The target is the MAM domain of rabbit zonadhesin.

Target sequence: PQCVFEDAAHPFCDWLQASEDGGRWAWTDKDMLAQERSLMRESPHTGHHYIYLEADKFSRPGQSVRLVSRPFCAPGDVCVEFSYHMYGLGEGTTLQFLLGSPAGSTPVSLWNRVGSQSPDWLNASVTIPSGHQQPMQLVFEAIRGSNTAFVVAMSFILINHGTCHV

Starting nanobody, numbered sequentially along the chain: QVQLVETGGGLVQPGGSLRLSCTASGFSVKDNHMNWVRQAPGKGLEWLSSILYLLDVTLYADSVKGRFTISRDNAKNTLYLQMNSLQPDDTAVYFCAKRNFQLGGRDSYYWGQGTQVTVSS

Modelled complex:
């Protein structure tokens, strides 16, 4: 279920969005944000696009949007790598990486960041241990914080077999 | 079956304080986005505060920031709203609400029956 957000015909690849109140992940060309220097740092994958949270489309803090992978099974450990950008004034703005399932049980939080992190793009990697007998779904959830003057963005999601390298 | 029961409402004078409780059954409050919402007479629903699941992240509407505090006690499976410096326009029915997380669909919310808070001289 990897996605680098570069295919204009399928900018989110086969990932699905779920949200309320009109908020969504939006896809954009990095050139459309050229006046914001802190957002122009190149992705590790030399791409020209990224996705970002349209926080101003939510009516209140605490509303969220999710990007959800298609269900998949993996026989061994899986390394999920992704890039993110979180910068601005919104207290409580949150990005979470969750492990869910088609059965609809409460997802497990694998990784999260709250509030402003860096004016630069950052990378994260998370190992999902083997032993899942049922299909799993990867979920990236962005939650609007107190102020919409805050950017939450992602520029790739990569999935490889095996443990993430330290 | 999800149930939410609010208690702790009542009559209070301006400037006073109340603590509302919301006891949950059928789910764990620590695993869910929990919310406080109110409805004043003749008005629509007004979101007041949220506490995000598995995190100590709290969010507040501007109208209550600094006066109200959301918290939870995971051992008692109970959500709280501490309300200080109450004013007459805080008069409303107060509800707790649980986000019903849907991986591929729109979220919905379960609501309690509410507890009345009246602020008057």
């Amino acid at each position: 279920p990897q996605c680098v957000f570069e295919d204009a015909a399928h900018p989110f690849c086969d990932w699905l969005q779920a949200s309320e109140d009109g908020g969504r992940w939006a896809w954009t060309d990095k050139d459309m944000l050229a006046q914001e220097r802190s957002l122009m740092r190149e992705s590790p994958h030399t791409g020209h696009h990224y996705i970002y949270l349209e926080a101003d489309k939510f009516s209140r803090p605490g509303q969220s949007v999710r990007l959800v992978s298609r269900p998949f099974c993996a026989p061994g450990d899986v390394c999920v790598e992704f890039s993110y950008h979180m910068y601005g004034l919104g207290e409580g703005t949150t990005l979470q990486f969750l492990l869910g399932s088609p059965a609809g049980s409460t997802p497990v939080s694998l990784w999260n960041r709250v509030g402003s992190q860096s004016p630069d793009w950052l990378n994260a990697s998370v190992t999902i241990p083997s032993g899942h007998q049922q299909p799993m779904q990867l979920v990236f959830e962005a939650i609007r914080g107190s102020n919409t003057a805050f950017v939450v963005a992602m520029s790739f999601i990569l999935i490889n077999h095996g443990t993430c390298h330290v | 079956q999800v149930q939410l029961v609010e208690t702790g409402g009542g009559l209070v004078q301006p400037g006073g304080s109340l603590r509302l409780s919301c006891t949950a059954s059928g789910f764990s409050v620590k695993d869910n986005h929990m919310n406080w919402v109110r409805q004043a007479p003749g008005k629509g629903l007004e979101w007041l505060s949220s506490i995000l699941y598995l995190l100590d992240v709290t969010l507040y509407a501007d109208s209550v920031k600094g006066r109200f505090t959301i918290s939870r006690d995971n051992a008692k499976n109970t959500l709280y709203l501490q309300m200080n410096s109450l004013q007459p326009d805080d008069t409303a029915v107060y509800f707790c609400a649980k986000r019903n997380f849907q991986l591929g669909g729109r979220d919905s919310y379960y609501w309690g029956q509410g507890t009345q808070v009246t602020v008057s001289s």

All structures and binding outcomes here are computed predictions, and none has been measured.

The first design, K30S+F101L, was predicted to bind far worse than the start. In the binder's CDR3, Phe101 had rested against target Arg66, Leu98 and Pro107, whereas Lys30 in CDR1 had no lasting contact. The variant could not be placed reliably on the target. Losing the aromatic ring was the likelier cause, although the two substitutions were not separated.

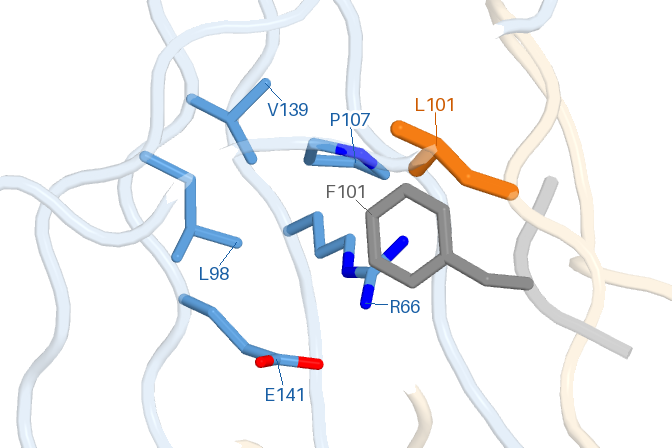
F101L near target Arg66, Leu98 and Pro107, with the old side chain gray, the new one orange and target residues blue. Here and below, any dashes link polar atoms that lie close in one sampled model; the text follows the consensus of the predictions, so the two can differ.

The predicted effect of D107K on binding, judged against the running best (still the start), was a large reduction. Asp107 in CDR3 had formed a salt bridge with target Arg66 while lying near target Glu20. No dependable complex emerged with lysine. A positive charge might have suited Glu20, but repulsion from Arg66 probably outweighed that benefit.

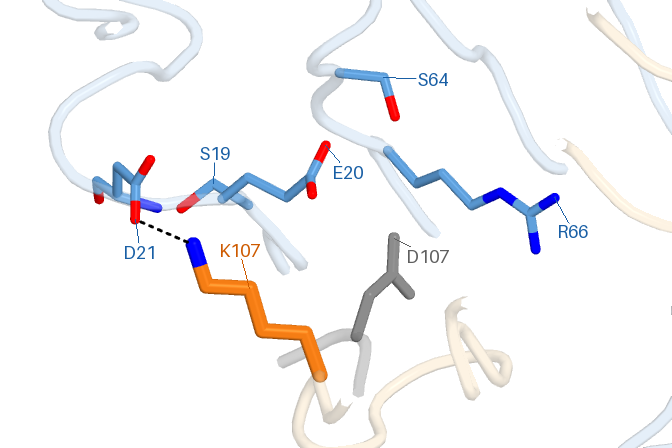
D107K near target Glu20, Asp21 and Arg66.

The G104L design was classified as affinity-enhancing in the prediction. Gly104 in CDR3 had only grazed target Ala18, whereas leucine lay against target Leu16 and Val68. The binder's neighboring Leu103 also shifted from target Ser101 to Val68. Covering these nonpolar strand residues with a hydrocarbon side chain plausibly explained the gain, and this design became the running best.

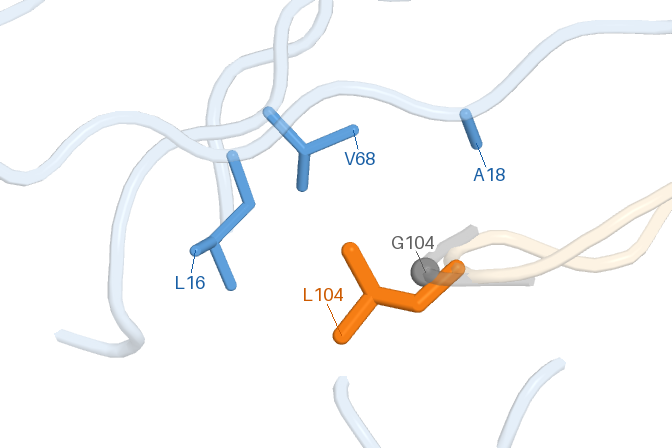
G104L with target Leu16, Ala18 and Val68.

With K30S+F101L+Y109E, predicted affinity fell far below that of the running best. Binder position 30 still had no lasting contact. Leu101 only brushed target Arg66 and Glu141, where phenylalanine had lain against Arg66 and Pro107. Further along CDR3, Tyr109 had hydrogen-bonded to target Glu20 and Arg60, and glutamate replaced those bonds with a salt bridge to Arg60. Both the missing Phe101 ring and an added negative charge near target Glu20 could have contributed.

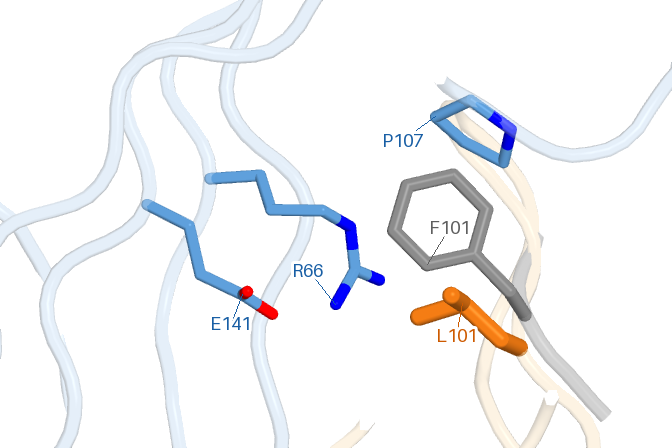
F101L with target Arg66, Pro107 and Glu141.

When the binder acquired V57F+Q102W, the complex was predicted to be far less stable. Val57 in CDR2 had fitted against target Gly92 and Val114, and Gln102 in CDR3 had made a backbone hydrogen bond to target Arg66. The variant had no trustworthy binding geometry. Either large ring might have crowded a close fit.

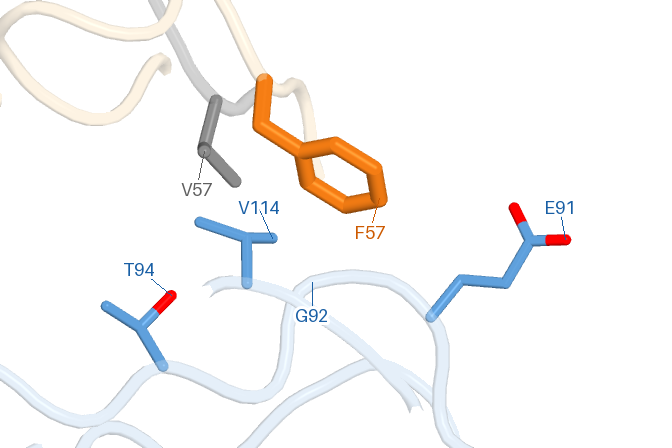
V57F near target Gly92, Thr94 and Val114.

For D107Q, the computed call was no real difference, and the running best kept Asp107. Glutamine gave up the salt bridge to target Arg66 but stayed against both Arg66 and Glu20, while binder Arg106 gained a salt bridge with target Asp21. Relief of repulsion from Glu20 may have offset the lost attraction. Set beside D107K, this suggested that the position tolerated losing its charge much better than reversing it.

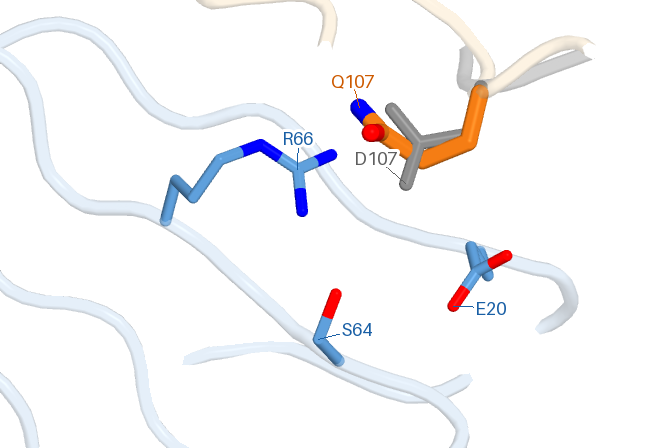
D107Q with target Glu20, Ser64 and Arg66.

The modelled effect of L54Q+L59D+F101Y was a large reduction in binding. In CDR2, Leu54 had only skimmed target Ser109, but Leu59 had covered target Pro61 and Gly145. The variant could not be positioned with confidence. Burying aspartate in place of Leu59 would probably be costly, and a hydroxyl added to Phe101 might not fit beside target Arg66 and Pro107, but neither effect was isolated.

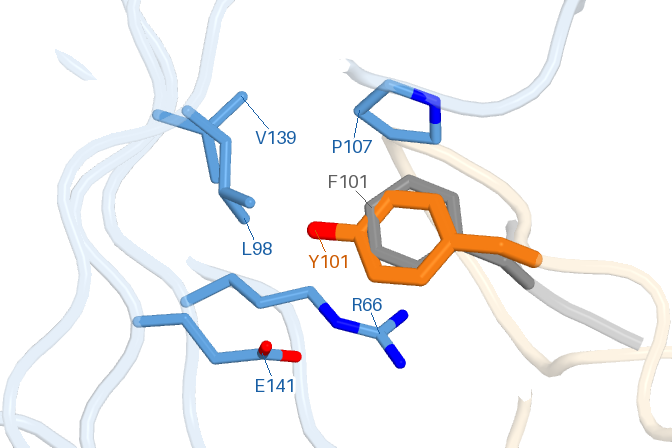
F101Y near target Arg66, Pro107 and Glu141.

The prediction classed Y109I as affinity-reducing. Isoleucine could not reproduce the hydrogen bonds from Tyr109 to target Glu20 and Arg60, and it found no lasting contact of its own. Binder Arg99 gained a salt bridge to target Glu20 but lost its hydrogen bond to target Ser64. The decline may have reflected the missing tyrosine bonds, this rearrangement, or both.

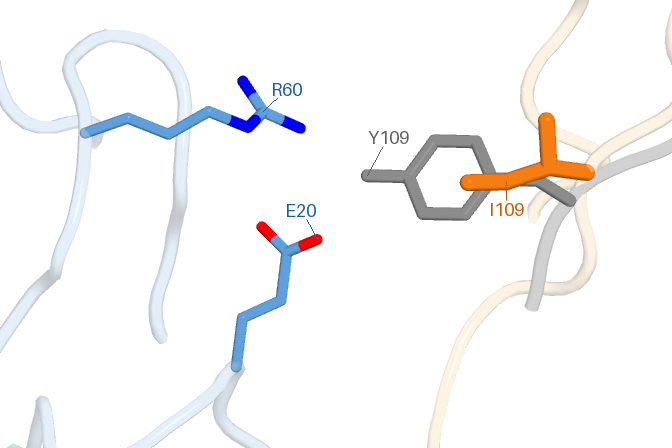
Y109I with target Glu20 and Arg60.

Relative to the running best, R99N lowered predicted affinity greatly. Arg99 in CDR3 had made a salt bridge with target Glu141 and a hydrogen bond to target Ser64. The shorter, neutral asparagine kept neither and scarcely reached target Glu20, and binder Leu55 also lost contact with target Asn112. Arginine's reach and charge appeared to be worth more than any repulsion from nearby target Arg66.

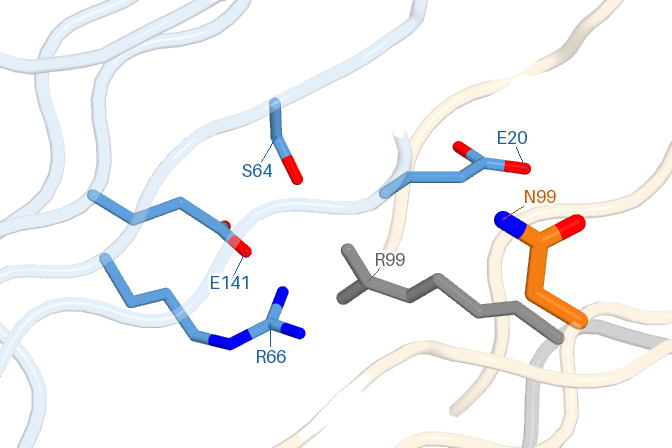
R99N with target Glu20, Ser64, Arg66 and Glu141.

Once the binder carried L54N+L55T+R106P, the complex was expected to be more stable. In CDR2, Asn54 turned a marginal contact with target Ser109 into close packing and a hydrogen bond. Thr55 lay against target Asn112 and Val114, where leucine had met Gln96 and Asn112. In CDR3, proline gave up only a faint contact between Arg106 and target Ser19. A better polar match in CDR2 was plausible, though proline might also have stiffened CDR3. All three substitutions joined G104L in the running best.

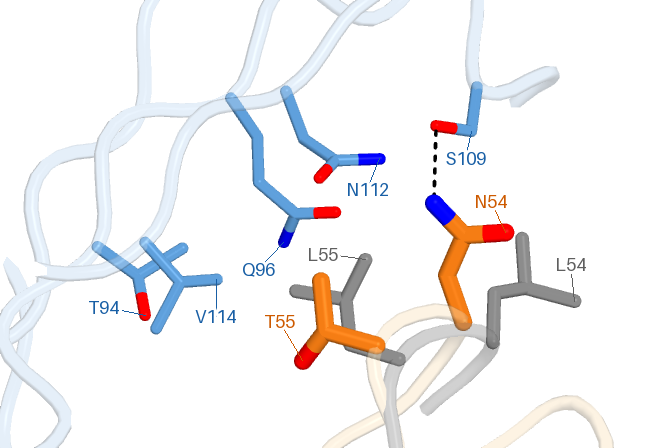
L54N and L55T with target Gln96, Ser109, Asn112 and Val114.

For L59I+R99L+D107R, the computed verdict was far worse binding. No reliable complex was obtained, leaving only the old contacts as a guide. Leucine could not supply the bonds from Arg99 to target Glu141 and Ser64, and Arg107 would bring positive charge toward target Arg66, both echoing earlier single substitutions. Any effect of isoleucine's different branching beside target Pro61 and Gly145 remained unknown.

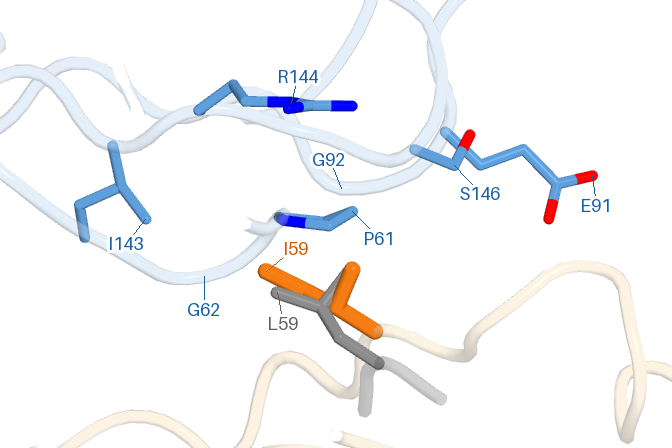
L59I near target Pro61, Gly92 and Ile143.

Judged against the running best, N54D+L59T produced a large reduction in predicted binding. Aspartate introduced a charge where Asn54 had hydrogen-bonded to target Ser109, and threonine offered less nonpolar surface than Leu59 had presented to target Pro61 and Gly145. The variant had no convincing placement, and either substitution could have been responsible.

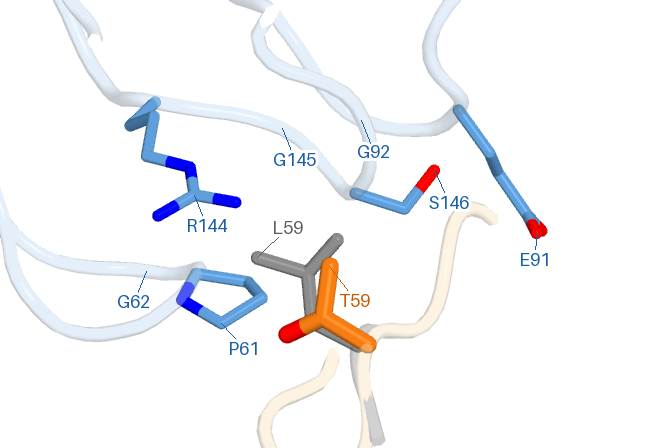
L59T near target Pro61, Gly92 and Gly145.

The N35F design was computed to be affinity-reducing. Asn35 in CDR1 had hardly reached target Arg60, whereas phenylalanine pressed against it. Binder Tyr109, however, lost its hydrogen bond to that arginine, while binder Asn54 gained one to target Gln96. These exchanges did not clearly explain the decline, though the bulky ring may have strained its surroundings.

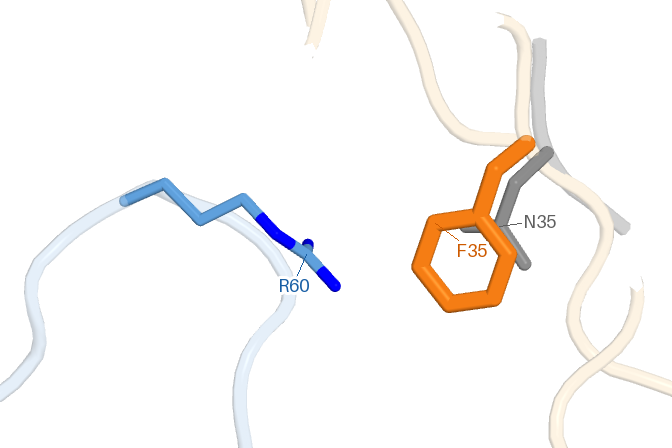
N35F with target Arg60.

With Y53G+Y109N, predicted affinity rose above that of the running best. Tyr53 in CDR2 had hydrogen-bonded to the backbone of target Pro107 and Ser109, whereas glycine merely grazed target Gln96. Asn109 lost the tyrosine's bonds to target Glu20 and Arg60.

Elsewhere, binder His33 gained a hydrogen bond to target Glu141, Asn54 traded its bond to target Ser109 for a backbone bond to target Asn112, and Arg99 settled against target Glu20. Binder Thr55 and Leu103 lost contact with target Asn112 and Val68, respectively. Removing bulk may have let the loops seat differently, though neither substitution could be credited alone. Both were carried forward.

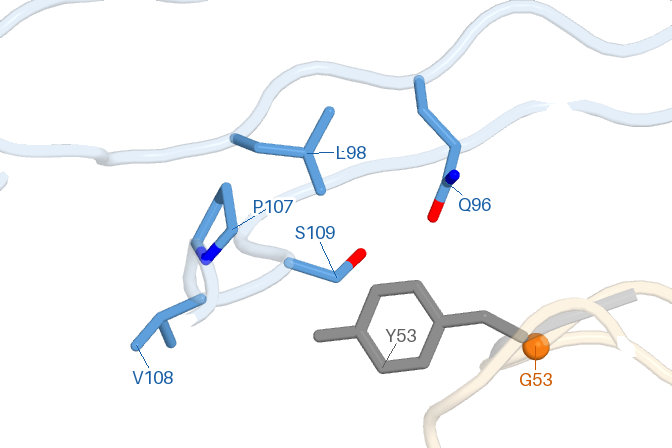
Y53G with target Gln96, Pro107 and Ser109.

When the binder took on R99Y+F101S, the modelled complex became far less stable. Arg99 had by then bridged target Glu20 and Glu141 while bonding to Ser64, and Phe101 had lain against target Arg66 and Pro107. The variant's placement was uncertain. Tyrosine lacks arginine's charge and serine lacks phenylalanine's broad face, so CDR3 probably lost two supports together.

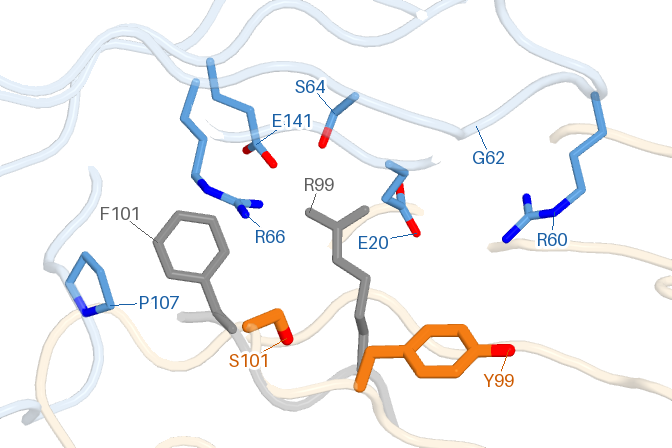
R99Y+F101S laid onto the earlier design's pose, with target Glu20, Arg66, Pro107 and Glu141.

For H33T+T55I, the prediction was worse binding. In CDR1, threonine lost the hydrogen bond from His33 to target Glu141. Ile55 met target Gln96 and Asn112 instead of Val114, and neighboring binder Asn54 lost both its contact with target Ser109 and its backbone bond to target Asn112. Either the shorter side chain at 33 or the disturbance of CDR2 could have accounted for the result.

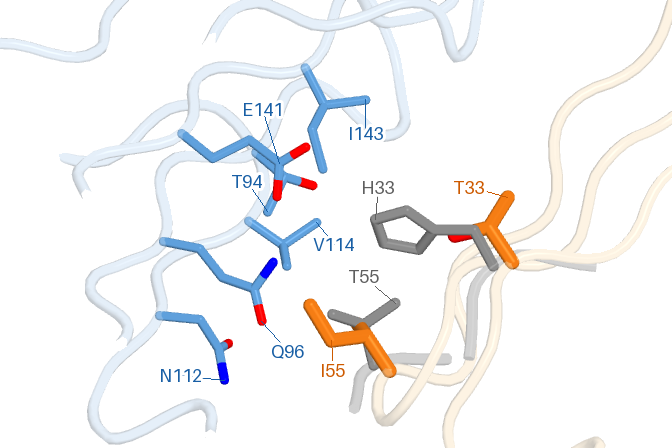
H33T+T55I with target Gln96, Asn112, Val114 and Glu141.

The best design overall carried Y53G+L54N+L55T+G104L+R106P+Y109N. It had a confidently modelled interface and was predicted to bind far better than the start.

Final sequence: QVQLVETGGGLVQPGGSLRLSCTASGFSVKDNHMNWVRQAPGKGLEWLSSILGNTDVTLYADSVKGRFTISRDNAKNTLYLQMNSLQPDDTAVYFCAKRNFQLLGPDSNYWGQGTQVTVSS

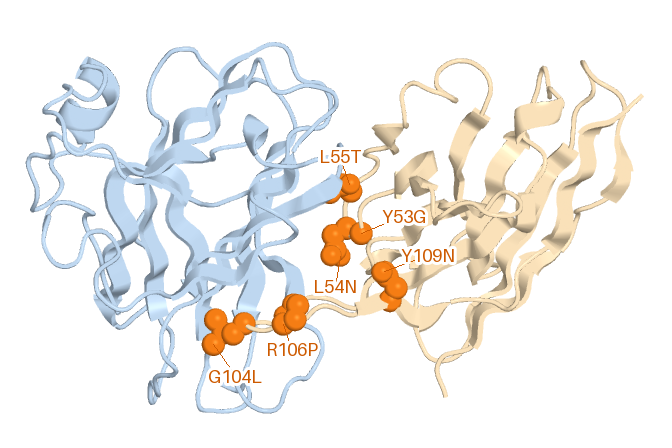
The whole final complex, with the target pale blue, the binder pale orange and side chains that differ from the start as orange spheres.

For this target, the predictions favored a CDR3 with a long, positive side chain at 99 to reach target Glu20 and Glu141, and leucine at 104 to cover target Leu16 and Val68. Position 107 accepted aspartate or glutamine beside target Arg66. The predictions also favored keeping binder Phe101 against target Arg66 and Pro107, Leu59 against target Pro61 and Gly145, and His33 within bonding reach of target Glu141, although these were only changed alongside other residues. With the same caveat, CDR2 did best with glycine at 53, small polar side chains at 54 and 55, and a compact valine at 57.

The predictions disfavored positive charge at binder position 107, loss of arginine at 99, phenylalanine at 35, and large rings introduced together at 57 and 102. At 109, isoleucine was unfavorable on its own, whereas asparagine was acceptable in combination with Gly53.